# Side-chain swaps in a nanobody against RNA polymerase subunit omega

The target was DNA-directed RNA polymerase subunit omega from Planctomycetota.

Target sequence: MIEHKMKIEDAIRKAGGRFKLTTLIQKRLQELNKGAPSLVEMPGRAMIDVVLEEILQDKIQLVTDEELKNSLLQG

Starting nanobody, numbered sequentially along the chain: QVQLQESGGGLVQAGGSLRLSCAASGRTEQIGLMGWFRQAPGKEREFVAAVKWNRPPTYNADSVKGRFTISRDNAKNTVSLQMNSLKPEDTAVYYCAAKSSSSESIINIIYWGQGTQVTVSS

Folding the sequences together gives this model.
């Protein structure tokens, strides 16, 4: 319980806020559901736990607003 | 998957220089940005420098500006960090990182190397 709460708080900080964390989790779950490979080895664990660990290990992040703007301007 | 391998770390006297290298292998065609982070004991990992894969701009943290130079060799899929005028506060484990540039996802995938120790003694 306490360890889980501390991991969630770390994930919120890494994502840049609770809303951004929720968005990142939802989108990553969709990718994994469509067959994207997991970036961490957690056999038998729930997909949500896999995503949280990917975030905590700094292996995924949302594209920043600046990166998105640059892509649209160049496209 | 992309694998990253750092080399070039070590022990150096203050004022000295080191050159770190990072070789990328595997499915490297989607890398858009490569760079270096560092983590000193008891501190969070911090950005050091980065270079875009196919474009000239480089990026440096303020703390290393003018002292560290990042460069890229696309033929070898290698990024290097030239570290000059080293200070004891530059002591850290240095990690190579590569960021995916896939345009079909709003999520970047970040690949990390295992890290190389740089120690700067007084």
């Amino acid at each position: 319980m306490i360890e889980h709460k501390m991991k969630i708080e770390d994930a919120i900080r890494k994502a840049g806020g609770r809303f951004k964390l929720t968005t990142l989790i939802q989108k990553r779950l969709q990718e994994l559901n469509k067959g994207a490979p997991s970036l961490v080895e957690m056999p038998g664990r729930a997909m949500i736990d896999v995503v949280l660990e990917e975030i905590l290990q700094d292996k995924i992040q949302l594209v920043t607003d600046e990166e998105l703007k640059n892509s649209l301007l160049q496209g | 998957q992309v694998q990253l391998q750092e080399s070039g770390g070590g022990l150096v006297q203050a004022g000295g220089s080191l050159r770190l290298s990072c070789a990328a292998s595997g499915r490297t065609e989607q890398i858009g940005l490569m760079g270096w982070f560092r983590q000193a004991p008891g501190k969070e990992r911090e950005f050091v420098a980065a270079v875009k894969w196919n474009r000239p701009p480089t990026y440096n943290a303020d703390s290393v500006k003018g002292r560290f130079t990042i460069s890229r060799d696309n033929a070898k899929n290698t990024v290097s960090l030239q570290m000059n005028s080293l200070k004891p506060e530059d002591t850290a484990v240095y990690y190579c990182a590569a960021k995916s540039s896939s345009s079909e996802s709003i999520i970047n995938i970040i690949y990390w190397g295992q890290g190389t120790q740089v120690t700067v003694s007084s």

All structures and changes in binding were predicted computationally, and none was measured in the laboratory.

## W53Y

Introducing W53Y was predicted to lower binding sharply. The binder's W53, in CDR2, had no steady contact with the target, yet with the smaller tyrosine the nanobody could not be placed reliably. The contacts did not explain this loss, and the starting sequence remained the working design.

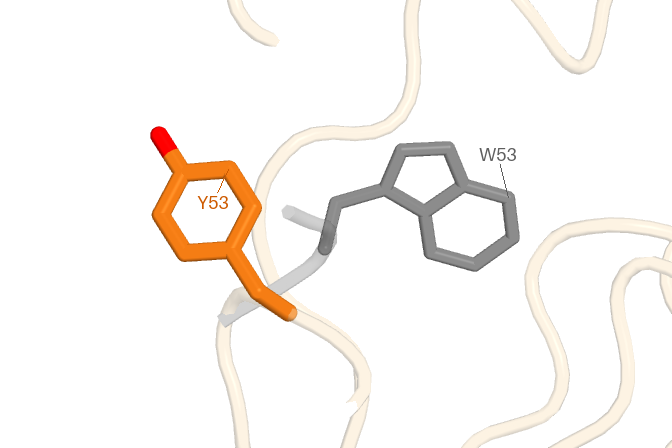
W53Y laid onto the earlier pose, with the old side chain gray and the new one orange; target residues, blue in other close-ups, are too distant to appear. Throughout, dashed lines are the polar contacts of just the one model drawn; the text counts only contacts that most of the models share.

## I107Y

With I107Y, predicted affinity worsened greatly. The binder's I107, in CDR3, had nestled against target L24, K27, R28 and I60, and the variant had no dependable binding mode. A site formed from aliphatic residues and the hydrocarbon stems of basic ones probably could not accommodate a large ring with a polar tip.

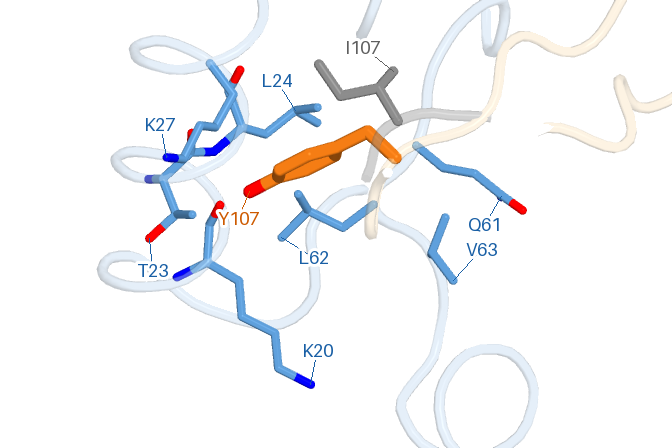
I107Y overlaid on the earlier pose, near target L24, K27 and L62.

## I110V

I110V severely weakened predicted binding. In CDR3, I110 had formed a main-chain hydrogen bond with target K59 while resting against target K59 and Q61. Valine offers the same backbone but one carbon less, so the uncertain placement of this design suggested that the starting interface depended on that side-chain packing.

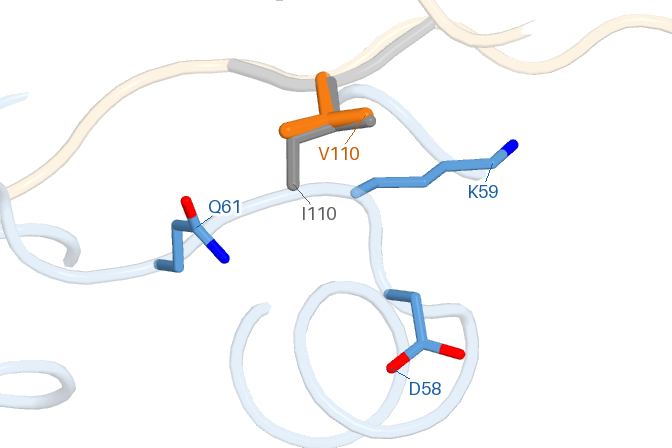
I110V on the earlier pose, beside target D58, K59 and Q61.

## I107L + I110V

Introducing I107L + I110V was expected to reduce binding greatly. The swaps altered the binder's residue in the site around target L24 and I60, together with the one lying on target K59 and Q61, and no reliable complex emerged. Since I110V had been damaging alone, the effect of leucine could not be separated.

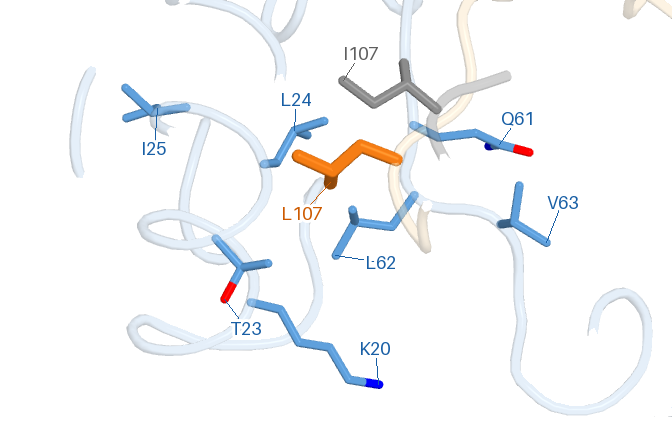
I107L from the double swap, laid onto the earlier pose near target T23, L24 and L62.

## K99L + I110N

For K99L + I110N, computed affinity fell steeply. The binder's K99, in CDR3, had made a hydrogen bond to target Q61 and a salt bridge with target E67, neither of which a leucine side chain can supply. Asparagine meanwhile put a polar amide where I110 had provided nonpolar packing. Either swap could have left the binding mode unresolved.

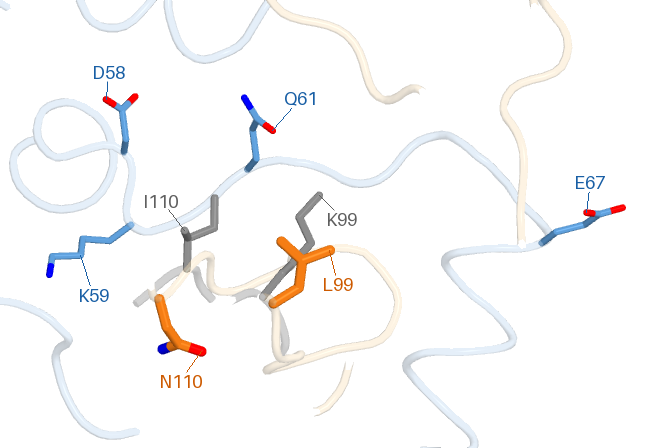
K99L + I110N with target D58, K59, Q61 and E67.

## N108K

N108K greatly weakened modelled binding. The CDR3 residue N108 had paired its backbone with target Q61, touched target V63 and hydrogen-bonded to target E67. Lysine might seem a natural partner for that glutamate, but the design found no convincing position on the target. A nearby opposite charge was evidently not enough.

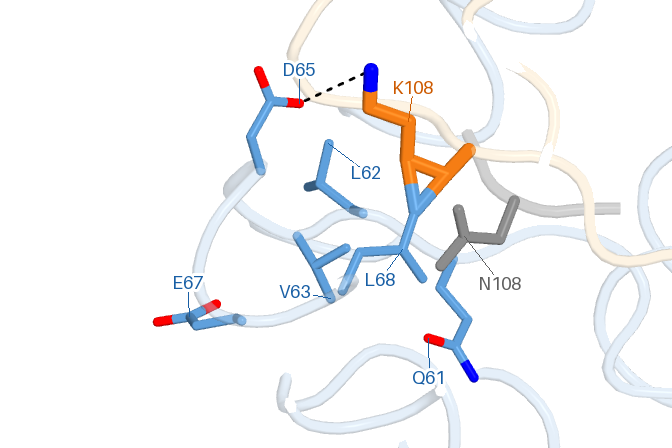
N108K with target Q61, V63, D65 and E67.

## I106N + I107L

Introducing I106N + I107L lowered predicted binding by a wide margin. The binder's I106 had lain against target K27 and L62 and shared a backbone hydrogen bond with target V63. Making it polar while reshaping its neighbour I107 plausibly disrupted a continuous hydrophobic surface, although there was no trustworthy structure and neither swap was isolated.

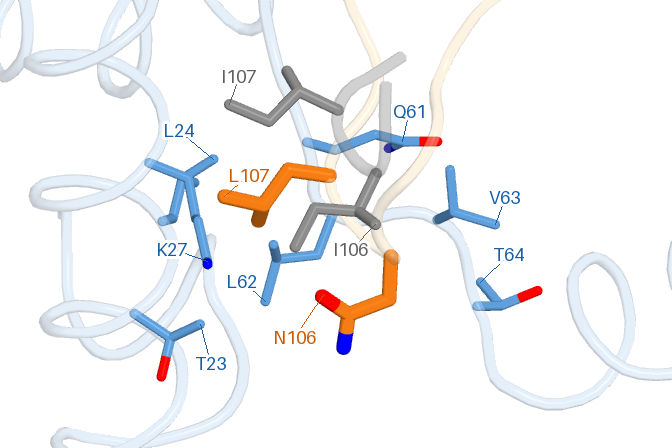
I106N + I107L superposed on the earlier pose, with target L24, K27, L62 and V63.

## N108E

With N108E, predicted affinity was roughly maintained. Glutamate kept the backbone bond to target Q61 and the contact with target V63, and hydrogen-bonded to target Q61 in place of E67. Elsewhere, binder K99 lost its bond to target Q61, and binder W112 its packing against target D58. The original bond from position 108 to E67 thus appeared replaceable, but the swap was not carried forward.

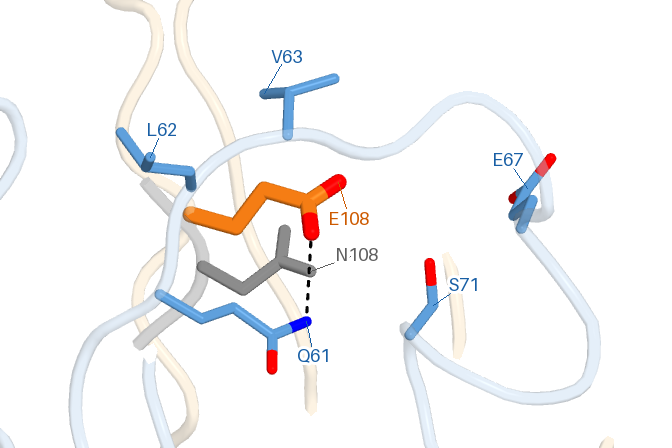
N108E with target Q61, V63 and E67.

## N108I

N108I strengthened predicted binding. Isoleucine preserved the backbone bond to target Q61, gave up the hydrogen bond to target E67, and packed against target Q61, V63 and L73. This surface seemed to reward nonpolar coverage more than polar bonding.

Other contacts rearranged as well. Binder K52 reached target L72, binder S102 and the S103 backbone replaced S105 as partners of target E31, and binder K99 lost its bond to target Q61. The N108I variant became the working design.

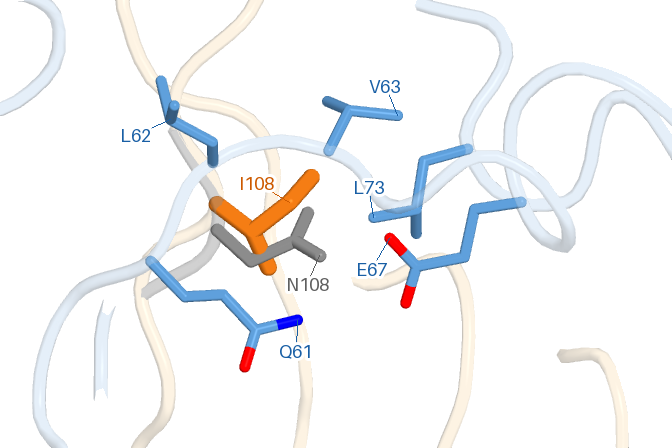
N108I with target Q61, V63, E67 and L73.

## S100M + S101L

Introducing S100M + S101L was predicted to raise binding. Neither CDR3 serine had engaged the target steadily. M100 still did not, whereas L101 settled against target L72 and L73. Binder Y111 also gained contact with target L39, while the salt bridge from binder K99 to target E67 and the bonds from binder S103 to target E31 disappeared.

Burial of the target's leucine pair was the likeliest benefit, though a contribution from M100 could not be excluded. Both swaps joined N108I in the working design.

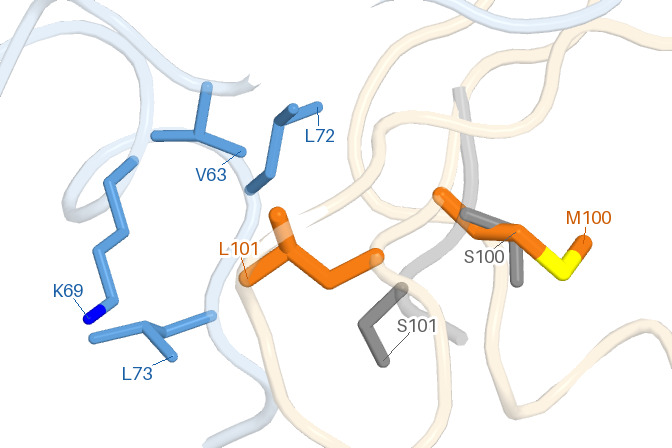
S100M + S101L with target V63, K69, L72 and L73.

## L101I

After L101I, computed affinity worsened. The binder's isoleucine still met target L72 and L73 and additionally touched target V63 and K69, so lost partners did not explain the decline. Branching closer to the backbone may have given a poorer fit or strained the loop.

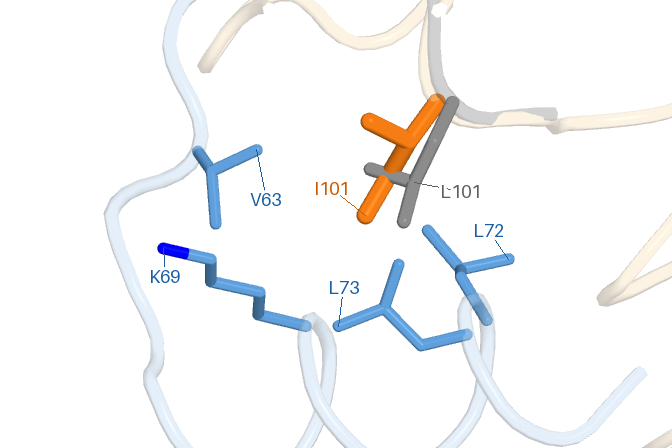
L101I with target V63, K69, L72 and L73.

## I108T

I108T drastically weakened predicted binding. In the working design, I108 lay against target V63 and L72 and bonded to the backbone of target Q61; with threonine, the complex became uncertain. Threonine retains the branching but is smaller and carries a hydroxyl, which suggested that isoleucine's nonpolar bulk was what mattered.

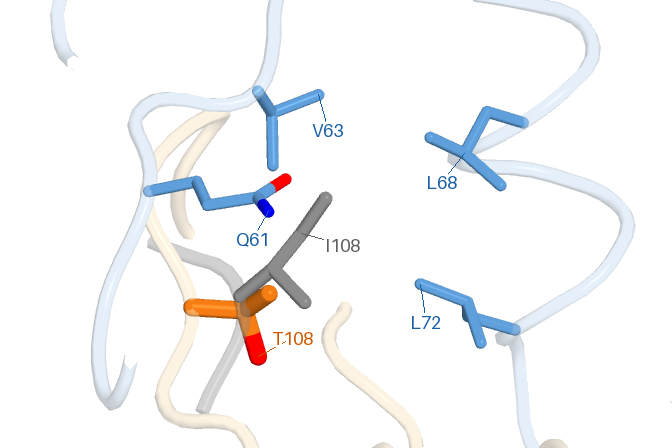
I108T laid onto the earlier pose, with target Q61, V63, L68 and L72.

## K52Y + L101Y

Introducing K52Y + L101Y lowered modelled binding. Binder K52, in CDR2, had leaned on target S71, and L101 on target L72 and L73. The new Y52 only grazed target N70 and S71, and Y101 merely brushed target V63, L68 and S71. Binder I106 and I108 gained packing, but binder Q1 and Y111 left target P37 and L39, respectively. The rings apparently fitted loosely, though neither could be blamed alone.

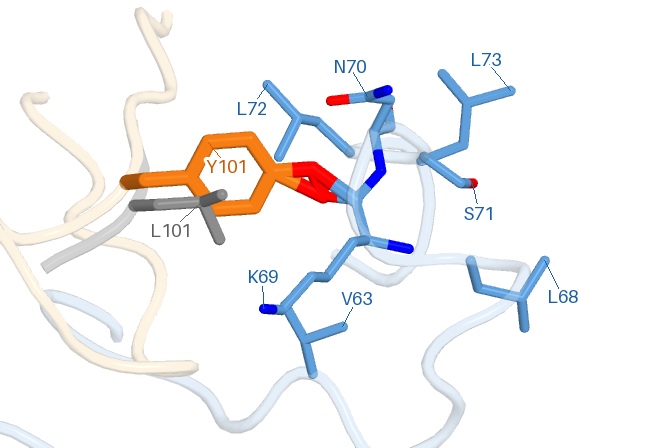
L101Y from the double swap, with target V63, L68, S71, L72 and L73.

## L101F + I110V

With L101F + I110V, predicted affinity declined. Binder F101 covered target V63, K69, L72 and L73, while V110 held on to target K59 but lost target Q61. New contacts from binder E104 to target E31 and from binder I108 to target Q61 did not compensate. The decline agreed with the earlier cost of I110V, although this time a defined complex survived, and phenylalanine's own effect remained unknown.

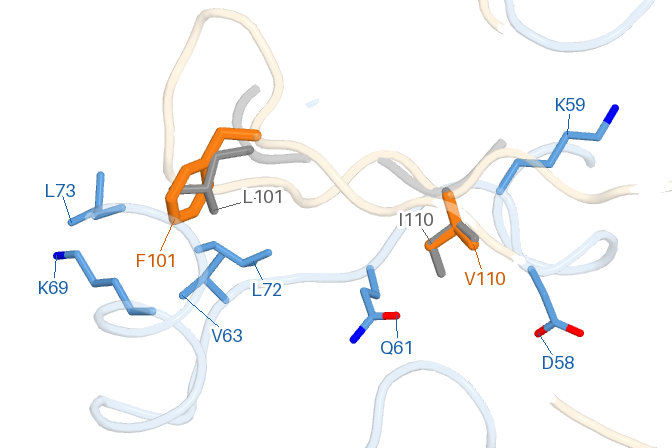
L101F + I110V with target K59, Q61, V63, L72 and L73.

## S102D

S102D weakened computed binding severely. The binder's S102 had hydrogen-bonded to target E31, whereas aspartate made no lasting contact, probably because the two carboxylates repelled each other. Binder S105 took over the bond to E31 and binder I106 gained target L62, but the salt bridge from binder E104 to target K34 was lost, as was the contact of binder Q1 with target P37.

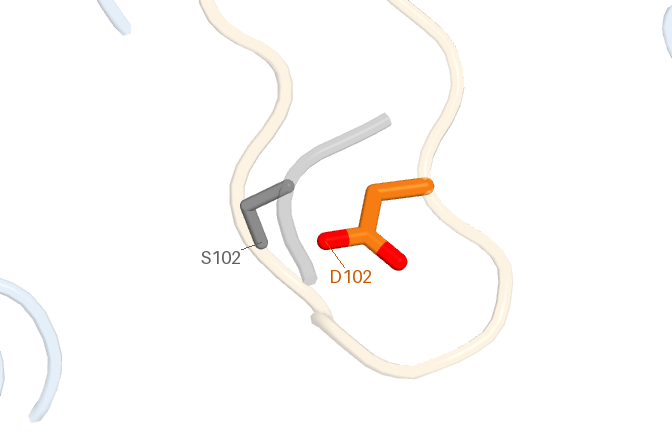
S102D with the old binder laid onto the new pose and no target residue close enough to draw.

## L101Q

Introducing L101Q was predicted to reduce binding. Glutamine let go of target L72 and L73, and the nanobody shifted. Binder K99, S105 and I106 regained contacts seen in the starting design, while binder Q1, S102 and E104 lost theirs with target P37, E31 and K34. Because M100 was still present, this design supported a contribution from leucine itself, most likely through hydrophobic packing.

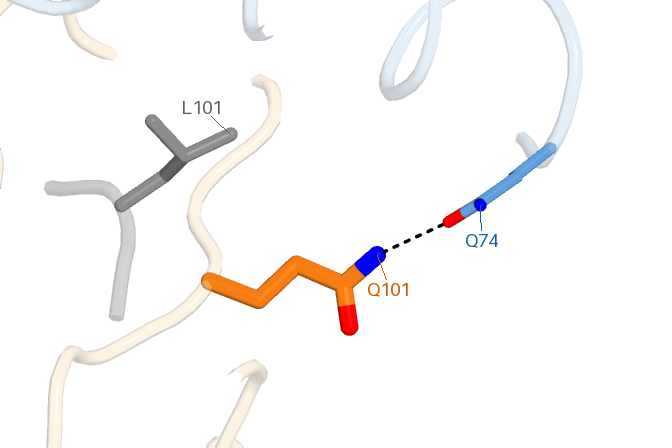
L101Q with the old binder laid onto the new pose, near target Q74.

## I107L

With I107L alone, predicted affinity worsened greatly. The binder's isoleucine had fitted among target L24, K27, R28 and I60, but its isomer yielded no credible arrangement of the two proteins. As the two residues are alike in size and hydrophobicity, the site appeared to select for shape.

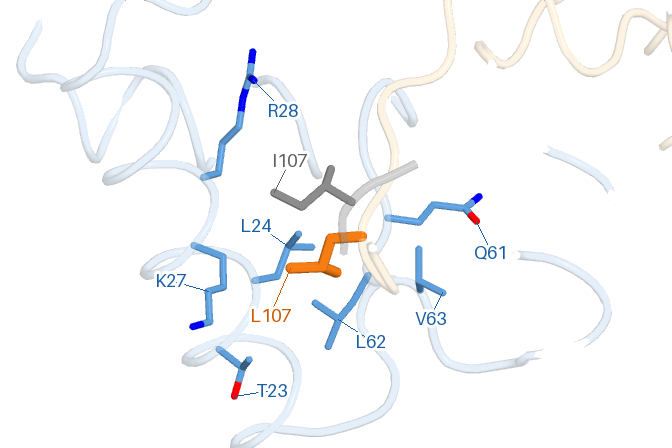
I107L overlaid on the earlier pose, with target L24, K27, R28 and L62.

## S105R

S105R sharply weakened predicted binding. The CDR3 residue S105 had only skimmed target V63, yet the arginine variant could not be positioned with confidence. So slight a contact did not account for the loss; the long, charged side chain may have crowded the interface or altered the loop.

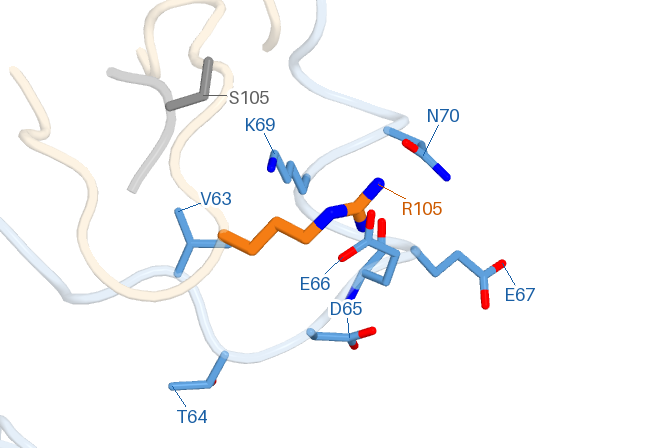
S105R on the earlier pose, near target V63, D65, E66 and E67.

## S100M + S101L + N108I

The best design overall carried S100M + S101L + N108I. Its predicted binding was far better than that of the starting nanobody, and its interface was modelled with moderate confidence.

Final sequence: QVQLQESGGGLVQAGGSLRLSCAASGRTEQIGLMGWFRQAPGKEREFVAAVKWNRPPTYNADSVKGRFTISRDNAKNTVSLQMNSLKPEDTAVYYCAAKMLSSESIIIIIYWGQGTQVTVSS

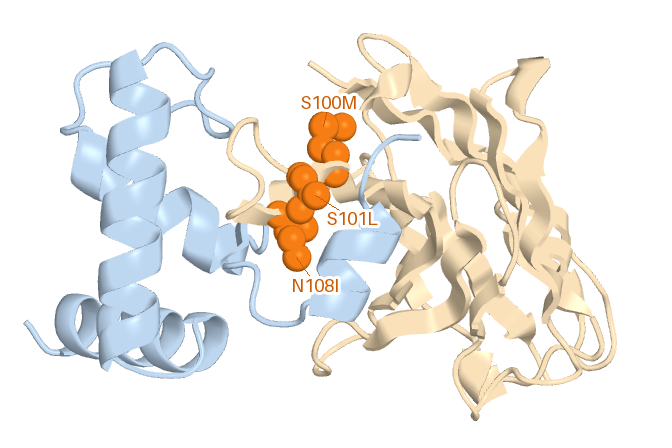
The final complex, with the target pale blue, the binder pale orange and the side chains changed by S100M + S101L + N108I as orange spheres.

The predictions favored a binder whose CDR3 ran alongside the target's strand, with backbone hydrogen bonds from binder I106, I108 and I110 to target V63, Q61 and K59, respectively. Isoleucine was the preferred side chain among those tried at binder position 107, against target L24, K27, R28 and I60; at 108, against target V63 and L72; and at 110, against target K59 and Q61. Leucine was favored at binder position 101, covering target L72 and L73.

Around this hydrophobic core, the favored design kept a small, neutral hydrogen-bond donor at 102 for target E31. Binder E104 paired with target K34, I109 and Y111 lay on target L39, and W112 met target D58, although these positions were never varied.

The predictions argued against reshaping or enlarging binder I107, shortening I110, placing lysine or threonine at 108, or using isoleucine or glutamine at 101. They also disfavored aspartate at 102, arginine at 105 and tyrosine at 53, the last two showing that a residue with little or no target contact was not necessarily free to change.